# Side-chain substitutions in an antibody Fv against a carrier domain-containing protein

The binder covers a mostly helical surface on a carrier domain-containing protein from Alphaproteobacteria. Nonpolar side chains, including a phenylalanine, an isoleucine, a leucine and two methionines, lie there among charged and polar groups.

Target sequence: MATEPEIYAALKEIFADVFMRDDLELTPALTAKDVKGWDSFKQIEIIMASEERWGIKFNTRELDSLQSVGDLVKVIAAKTA

Starting Fv: VH: QITLKESGPTLVKPTQTLTLTCTFSGFSLSDIYAFSSWIRQPPGKALEWLASIFALDDKEYNPSLKSRLTVTKDTSKNQVVLTMTNMDPVDTATYYCARIRYPGDAYWGQGTLVTVSS VL: DIQMTQSPSSLSTSVGDRVTITCRASQDIGKKLAWYQQKPGKAPKLLIYDASKLQSGVASRFSGSGSGTDFTFTISSLQPEDVATYFCQQDYSAHMTFGQGTKLEIK

Modelled complex:
């Protein structure tokens, strides 16, 4: 069972790798408009890296509902419970 | 078995609008891990990416050509359509559709040569 | 856009020789680089993704290495069927860009 702090820590590593920067502060409110270059292509990379990290699979409804990092963390927490 | 086939005119006149259709078989356009692209190659020259369309209908366009390009999809027909306005002889190229599934899968159509000439 | 500069533009060598082609990106792209083979009149064929990972069904004589801005593609022992043009492509960005290609011939 992954806790939200553990999920945020792992996502920070995923985002750093995907965007090739180490200065991103992941907050629940962070959205694609807040991160330069976060387009649909980078979204696919983040989703696939998250699935690999926690051994989960997102469905279309879950992906359609994602508006922020906080939303992603909640879905991961629910699927790892 | 995934296949892609480009269809459309092979000869257009300058200023006309080109419409190309890519028809997919063996693959769903609803796959969230994949996207479809149009890429062209002028004779003897490098490949040039034109546009991409994603499962959630987001689109990306080559900035130098964006004002001339529209990409759409029809999920019920399993088709992706490229429209390119104001064709010019320099746009003569082989036009490919491709389906890219991250990580490491890329499927290309055979391409169609489009000649722009008076 | 990310520019991909490939060298050499052409190469003529003998069956059995080692072939090396390089590609430089205008910015750090990590390992988000693919190598394609294209034969005349045919669509590009993906050989290598993520800089060094061999696509399924591709012969082991093909390899790739590098990260950041400098990448190398190698054919360890050239075979007659390897006569083709080879391209690098960055997939760090949705705005794909391609190297200009290296035409490989057998002398």
């Amino acid at each position: 069972m992954a806790t939200e702090p553990e999920i945020y820590a792992a996502l920070k590593e995923i985002f750093a790798d995907v965007f090739m920067r180490d200065d991103l502060e992941l907050t629940p409110a962070l959205t694609a408009k807040d991160v330069k270059g976060w387009d649909s292509f980078k979204q696919i990379e983040i989703i696939m890296a998250s699935e690999e990290r926690w051994g989960i699979k997102f469905n279309t409804r879950e992906l359609d509902s994602l508006q922020s990092v906080g939303d992603l963390v909640k879905v991961i927490a629910a699927k790892t419970a | 078995q995934i296949t892609l086939k480009e269809s459309g005119p092979t000869l257009v006149k300058p200023t006309q609008t080109l419409t190309l259709t890519c028809t997919f078989s063996g693959f769903s356009l609803s796959d969230i891990y994949a996207f479809s692209s149009w890429i062209r190659q002028p004779p003897g020259k490098a490949l040039e990416w034109l546009a991409s369309i994603f499962a959630l209908d987001d689109k990306e366009y080559n900035p130098s050509l964006k004002s001339r390009l529209t990409v759409t999809k029809d999920t019920s027909k399993n088709q992706v359509v490229l429209t390119m306005t104001n064709m010019d002889p320099v746009d003569t190229a082989t036009y490919y559709c491709a389906r890219i599934r991250y990580p490491g899968d890329a499927y290309w159509g055979q391409g169609t040569l489009v000649t722009v000439s008076s | 856009d990310i520019q991909m500069t490939q060298s050499p533009s052409s190469l003529s060598t003998s069956v059995g020789d080692r072939v090396t082609i390089t590609c430089r990106a205008s910015q750090d792209i990590g390992k988000k680089l693919a190598w394609y083979q294209q034969k005349p009149g045919k669509a590009p064929k993906l050989l290598i993704y993520d800089a060094s990972k061999l696509q399924s069904g591709v012969a082991s004589r093909f390899s790739g290495s590098g990260s950041g801005t400098d990448f190398t593609f190698t054919i360890s022992s050239l075979q007659p069927e390897d006569v083709a043009t080879y391209f690098c492509q960055q997939d760090y960005s949705a705005h794909m860009t391609f190297g200009q290609g290296t035409k490989l011939e057998i002398k």

All structures and binding effects described here, however plausible, are computed predictions and have not been measured. Numbering is sequential along each chain and follows no antibody convention. Binder residues are labelled heavy or light, and all others belong to the target. Each mutant is made from the running best, initially the starting Fv, and compared with it.

## CDR-H2 beside target D39

The mutant with E to S at heavy position 60 scores about level with the running best. The glutamate sits close to the like charge of target D39, whereas serine makes no lasting contact. Removing this possible repulsion brings no evident benefit, and the glutamate stays.

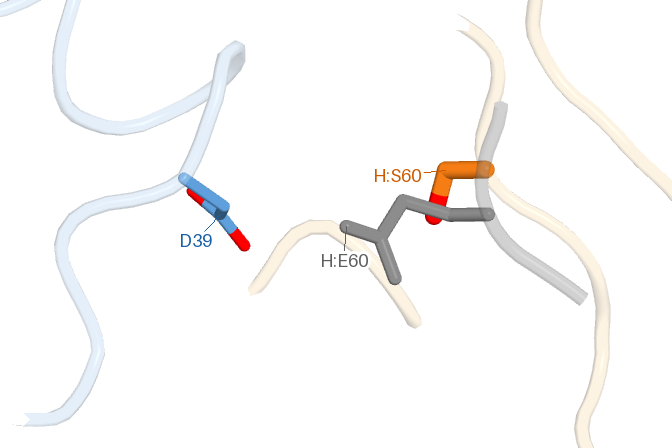
E to S at heavy position 60 near target D39, with the old side chain in gray, the new one in orange and the target in blue. Here and below, any dashes link polar atoms that lie close in one sampled model; the discussion ignores those that don't recur across predictions.

## CDR-L1, CDR-H3 and the target methionines

G to Y at light position 30, in CDR-L1, is expected to make little difference. Glycine only grazes target M20, while tyrosine rests against it and hydrogen-bonds to its backbone. Some contacts appear elsewhere, but heavy F35 leaves F41 and heavy D58 leaves S40, so gains and losses may cancel.

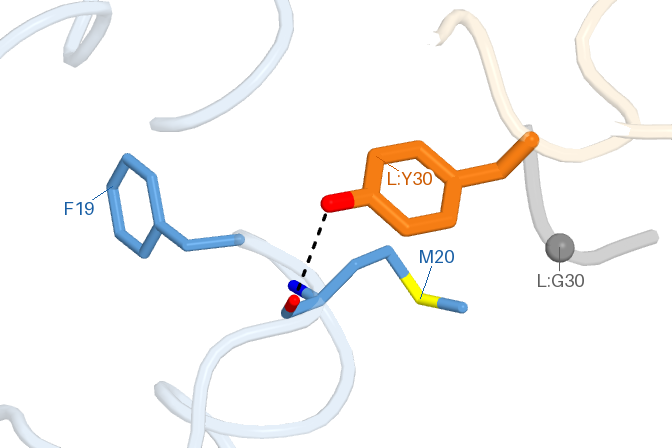
G to Y at light position 30, with target F19 and M20.

With G to F at light position 30, the mutant again scores on a par with the running best. This ring also lies against M20, and heavy D58 again loses its hold on S40. Covering M20 from here seems to offer no net advantage, with or without a hydroxyl, and glycine is retained.

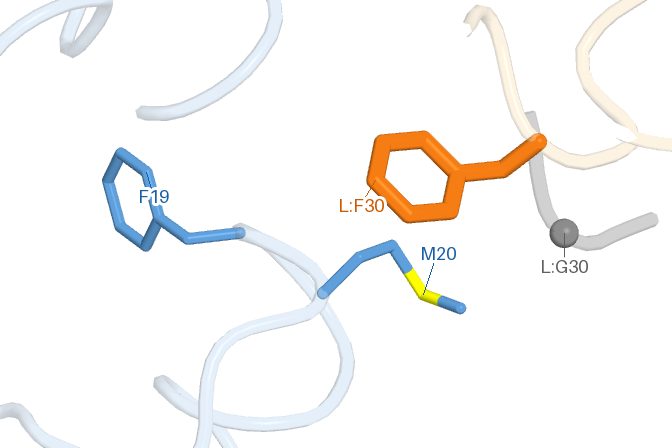
G to F at light position 30, with target F19 and M20.

In CDR-H3, P to V at heavy position 103 is predicted to be neutral. Proline sits against target M48, which valine only brushes. That contact appears to matter little, and the running best is unchanged.

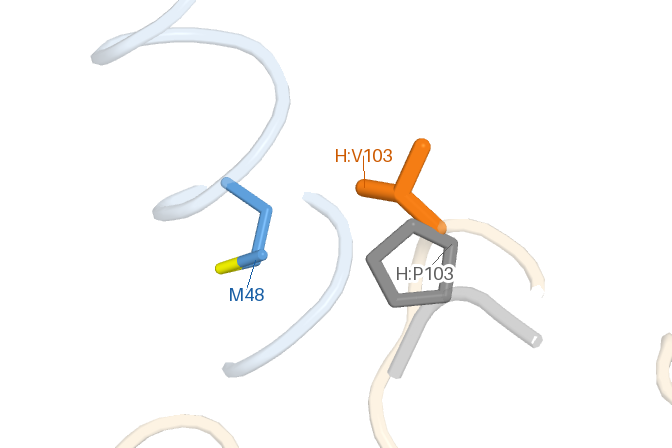
P to V at heavy position 103, with target M48.

## The light chain opposite target F41 and E45

A to Y at light position 94, in CDR-L3, scores below the running best. Alanine fits its methyl group against target F41. The mutant cannot be placed reliably on the target, so its contacts are unknown, although a bulky ring may simply lack room.

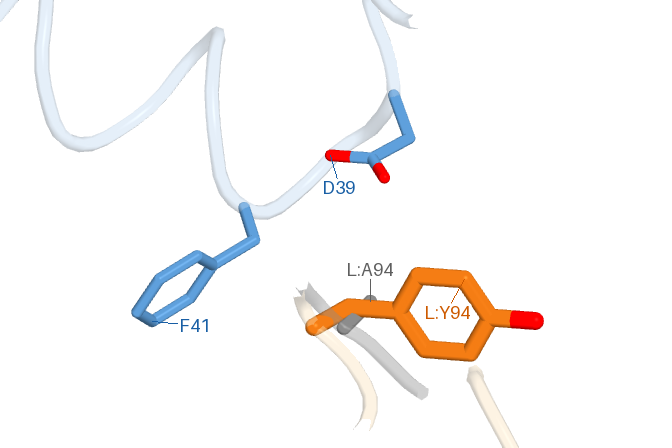
A to Y at light position 94, with target D39 and F41.

K to Y at light position 32, in CDR-L1, is expected to hurt greatly. Lysine forms a salt bridge with target E45, which uncharged tyrosine cannot reproduce. Losing that pairing is a likely cause, though the modelled complex is too uncertain to show what tyrosine does.

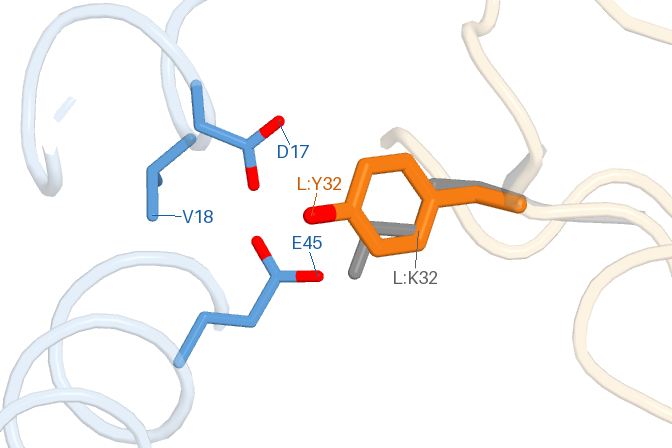
K to Y at light position 32, laid onto the earlier design's pose, with target D17, V18 and E45.

The mutant carrying K to F at light position 32 also scores far below the running best. It too lacks a dependable binding geometry and a charge to offer E45. Together, the two aromatic substitutions suggest that this site needs lysine's positive charge, and perhaps its flexible reach.

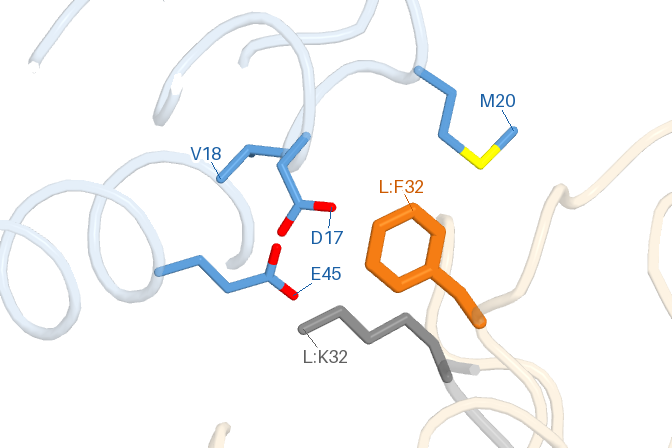
K to F at light position 32, with target D17, V18, M20 and E45.

A to Q at light position 94 is expected to hurt. Alanine's contact with F41 gives way to an arrangement too uncertain to interpret. Since flexible glutamine and aromatic tyrosine both fare worse, small size is probably what suits this site. None of these substitutions at light positions 32 and 94 is kept.

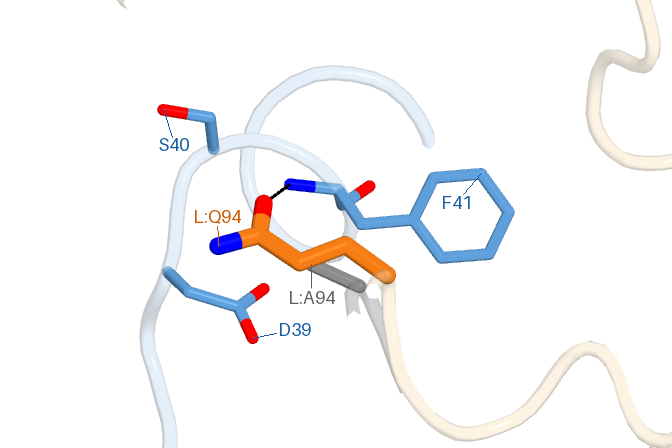
A to Q at light position 94, with target D39, S40 and F41.

## The CDR-H1 edge and CDR-L3 at target K42

S to D at heavy position 30, in CDR-H1, scores far above the running best and is carried forward. Serine has no persistent contact, and aspartate only skims target T60, which hardly explains so large an effect. Elsewhere, heavy L56 settles against T60 and L63, while heavy E60 leaves the vicinity of D39 and hydrogen-bonds to the S40 backbone. Heavy D58 loses its packing against S40. The benefit may therefore be indirect, through a better seating of CDR-H2.

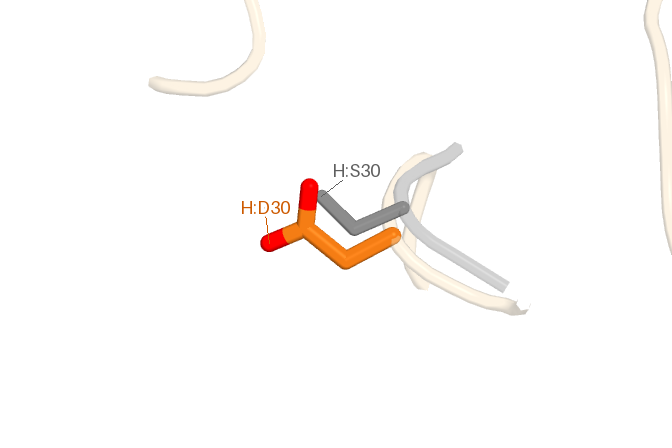
S to D at heavy position 30, with no target residue near enough to be drawn.

Y to E at light position 92, in CDR-L3, is expected to hurt badly. Tyrosine lies against target M20 and K42 and makes a backbone hydrogen bond to K42. Glutamate keeps that bond and adds a salt bridge to K42, but gives up the packing. Light K32 now sits near the like charge of K42, and the newly gained contacts of heavy L56 and heavy E60 disappear. The charge pair seems a poor exchange for the ring.

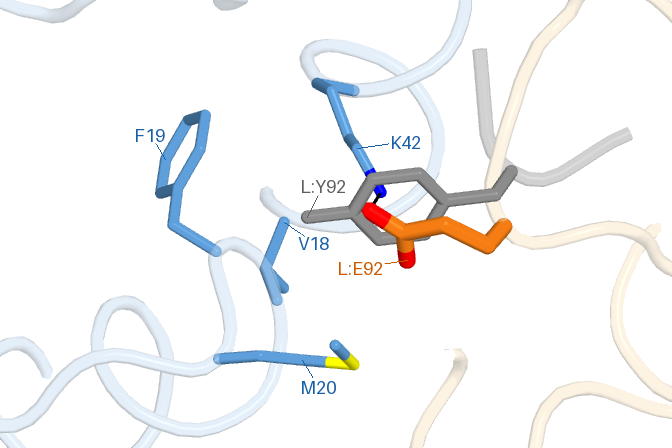
Y to E at light position 92, with target V18, F19, M20 and K42.

With D to E at heavy position 30, the mutant scores below the running best. The faint contact with T60 goes, as does the hydrogen bond from heavy D58 to S40. Negative charge alone thus seems insufficient, and the shorter reach of aspartate, which is retained, may matter.

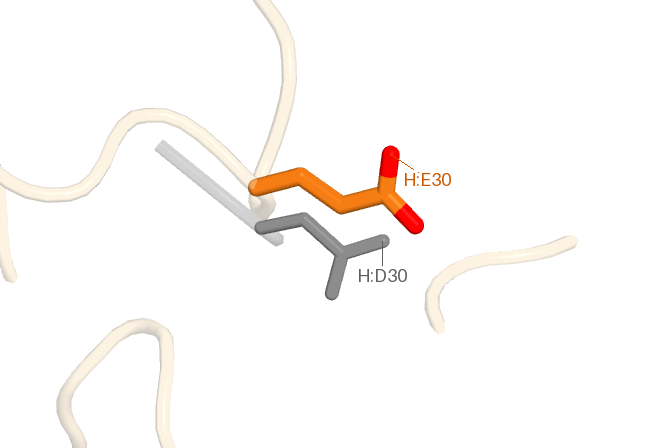
D to E at heavy position 30, with no target residue near enough to be drawn.

Y to S at light position 92 scores far below the running best. The backbone hydrogen bond to K42 survives, but serine does not cover M20 or K42. Packing is also lost between heavy E60 and S40 and between light M96 and F41. Both replacements at this position keep the backbone bond and lose the ring, which points to the ring as the valuable part. Tyrosine stays.

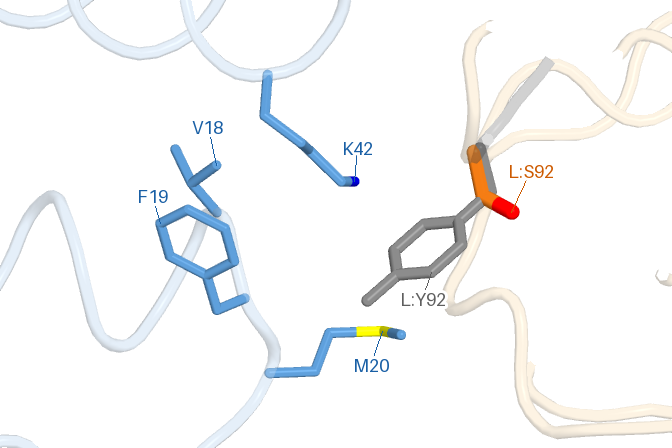
Y to S at light position 92, with target V18, F19, M20 and K42.

## The nonpolar patch around target F41 and I44

In CDR-H2, F to S at heavy position 54 is expected to hurt and is not adopted. Phenylalanine spans target S40, F41 and I44, none of which serine steadily reaches. Heavy F35 and heavy Y102 pick up contacts with these residues, apparently without replacing the missing ring, and heavy D58 loses its hydrogen bond to S40.

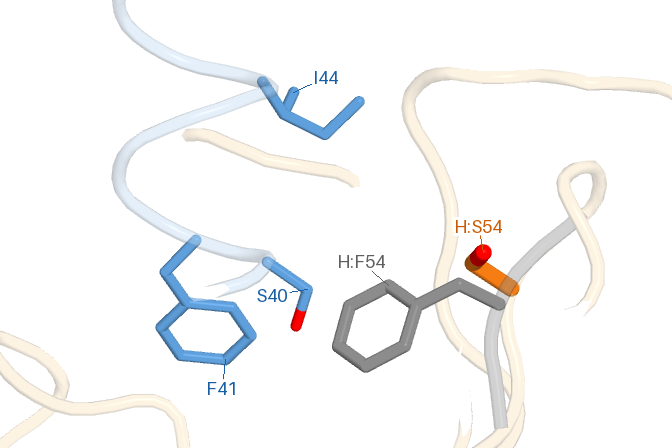
F to S at heavy position 54, with target S40, F41 and I44.

The mutant with Y to F at heavy position 102, in CDR-H3, scores above the running best and replaces it. Tyrosine contacts target I44, E45 and M48, whereas phenylalanine contacts F41, I44 and M48. The tyrosine hydroxyl makes no hydrogen bond to the target, so removing it plausibly avoids burying a polar group and lets the ring suit its nonpolar neighbours better.

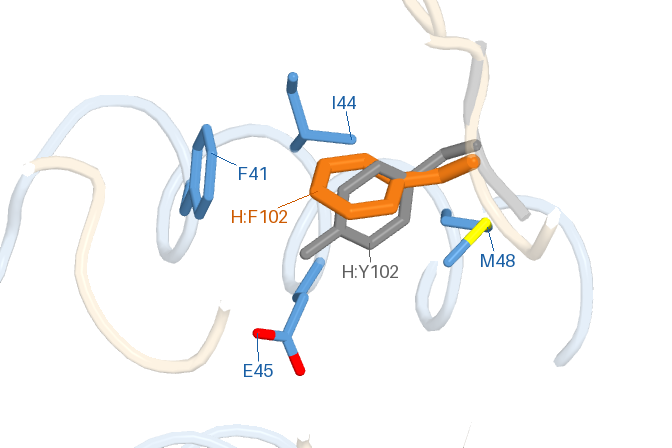
Y to F at heavy position 102, with target F41, I44, E45 and M48.

D to L at light position 91, in CDR-L3, is expected to help and joins the running best. Aspartate rests against target F41, while leucine scarcely reaches it, so closer direct packing is not the explanation. The gain may come from removing a charge beside a nonpolar ring. Heavy F102 also gains a contact with E45.

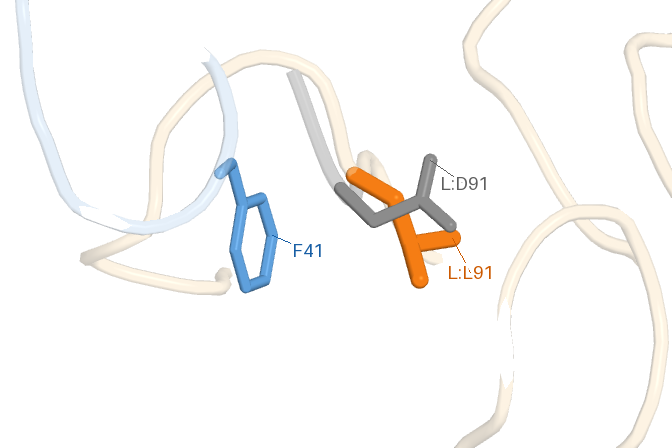
D to L at light position 91, with target F41.

## CDR-H2 between target S40 and L63

E to R at heavy position 60 scores far below the running best. In this background, glutamate lies against target S40 and hydrogen-bonds to both its side chain and its backbone. Arginine trades these contacts for a salt bridge with D39, while light A94 loses its backbone hydrogen bond and packing with D39 and heavy L56 leaves L63. Serine is neutral here in the starting Fv, which lacks glutamate's bonds to S40, so the penalty may reflect their loss, disruption by the long arginine, or both.

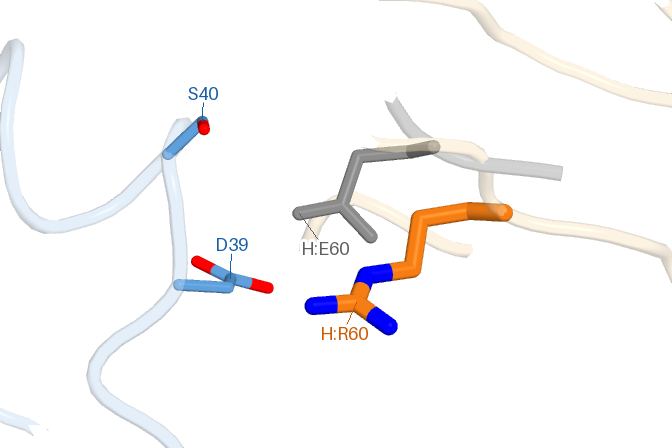
E to R at heavy position 60, with target D39 and S40.

L to N at heavy position 56 is expected to hurt. Leucine makes a nonpolar contact with target L63, whereas asparagine hydrogen-bonds to S40. Heavy E60 loses its own contacts with S40 and again lies near the negative D39. Asparagine thus appears to abandon L63 and compete for an occupied polar site. Neither of these two substitutions is kept.

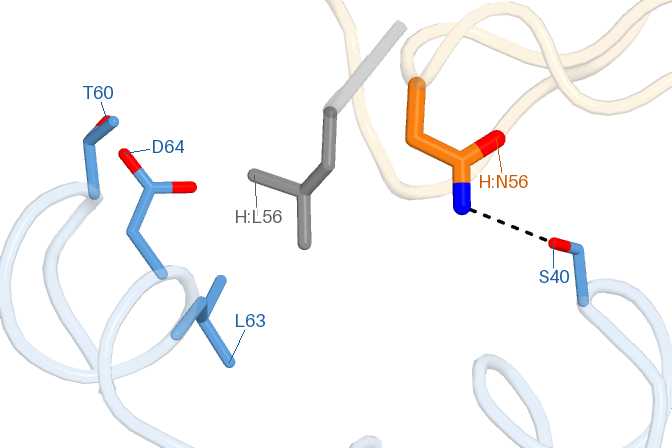
L to N at heavy position 56, with target S40, T60, L63 and D64.

## The interface as a whole

The best design overall combines S to D at heavy position 30, Y to F at heavy position 102 and D to L at light position 91. It scores far above the starting Fv, and its interface is predicted with confidence.

Final Fv: VH: QITLKESGPTLVKPTQTLTLTCTFSGFSLDDIYAFSSWIRQPPGKALEWLASIFALDDKEYNPSLKSRLTVTKDTSKNQVVLTMTNMDPVDTATYYCARIRFPGDAYWGQGTLVTVSS VL: DIQMTQSPSSLSTSVGDRVTITCRASQDIGKKLAWYQQKPGKAPKLLIYDASKLQSGVASRFSGSGSGTDFTFTISSLQPEDVATYFCQQLYSAHMTFGQGTKLEIK

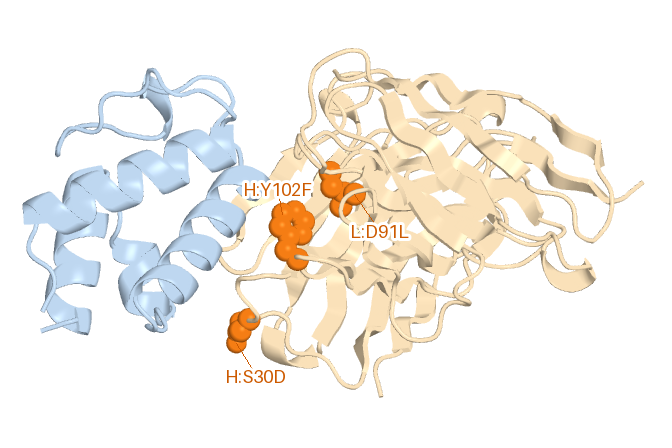
The final complex, with the target in pale blue, the binder in pale orange and the side chains that differ from the start as orange spheres.

The predictions favor aromatic cover for the target's F41, I44 and M48 patch, supplied by phenylalanines at heavy positions 54 and 102, with leucine preferred to aspartate at light position 91. Around this core, they favor tyrosine at light 92 against M20 and K42, lysine at light 32 opposite E45, a small residue at light 94 and leucine at heavy 56 against L63. Aspartate is preferred at heavy 30 despite little direct contact, and in its presence glutamate at heavy 60 hydrogen-bonds to S40.

Rings at light 30 and valine at heavy 103 bring no predicted gain. The substitutions to avoid are those that replace the contacting rings with polar side chains, remove the charge facing E45, enlarge light 94, or obtain a new salt bridge or hydrogen bond at the cost of established contacts.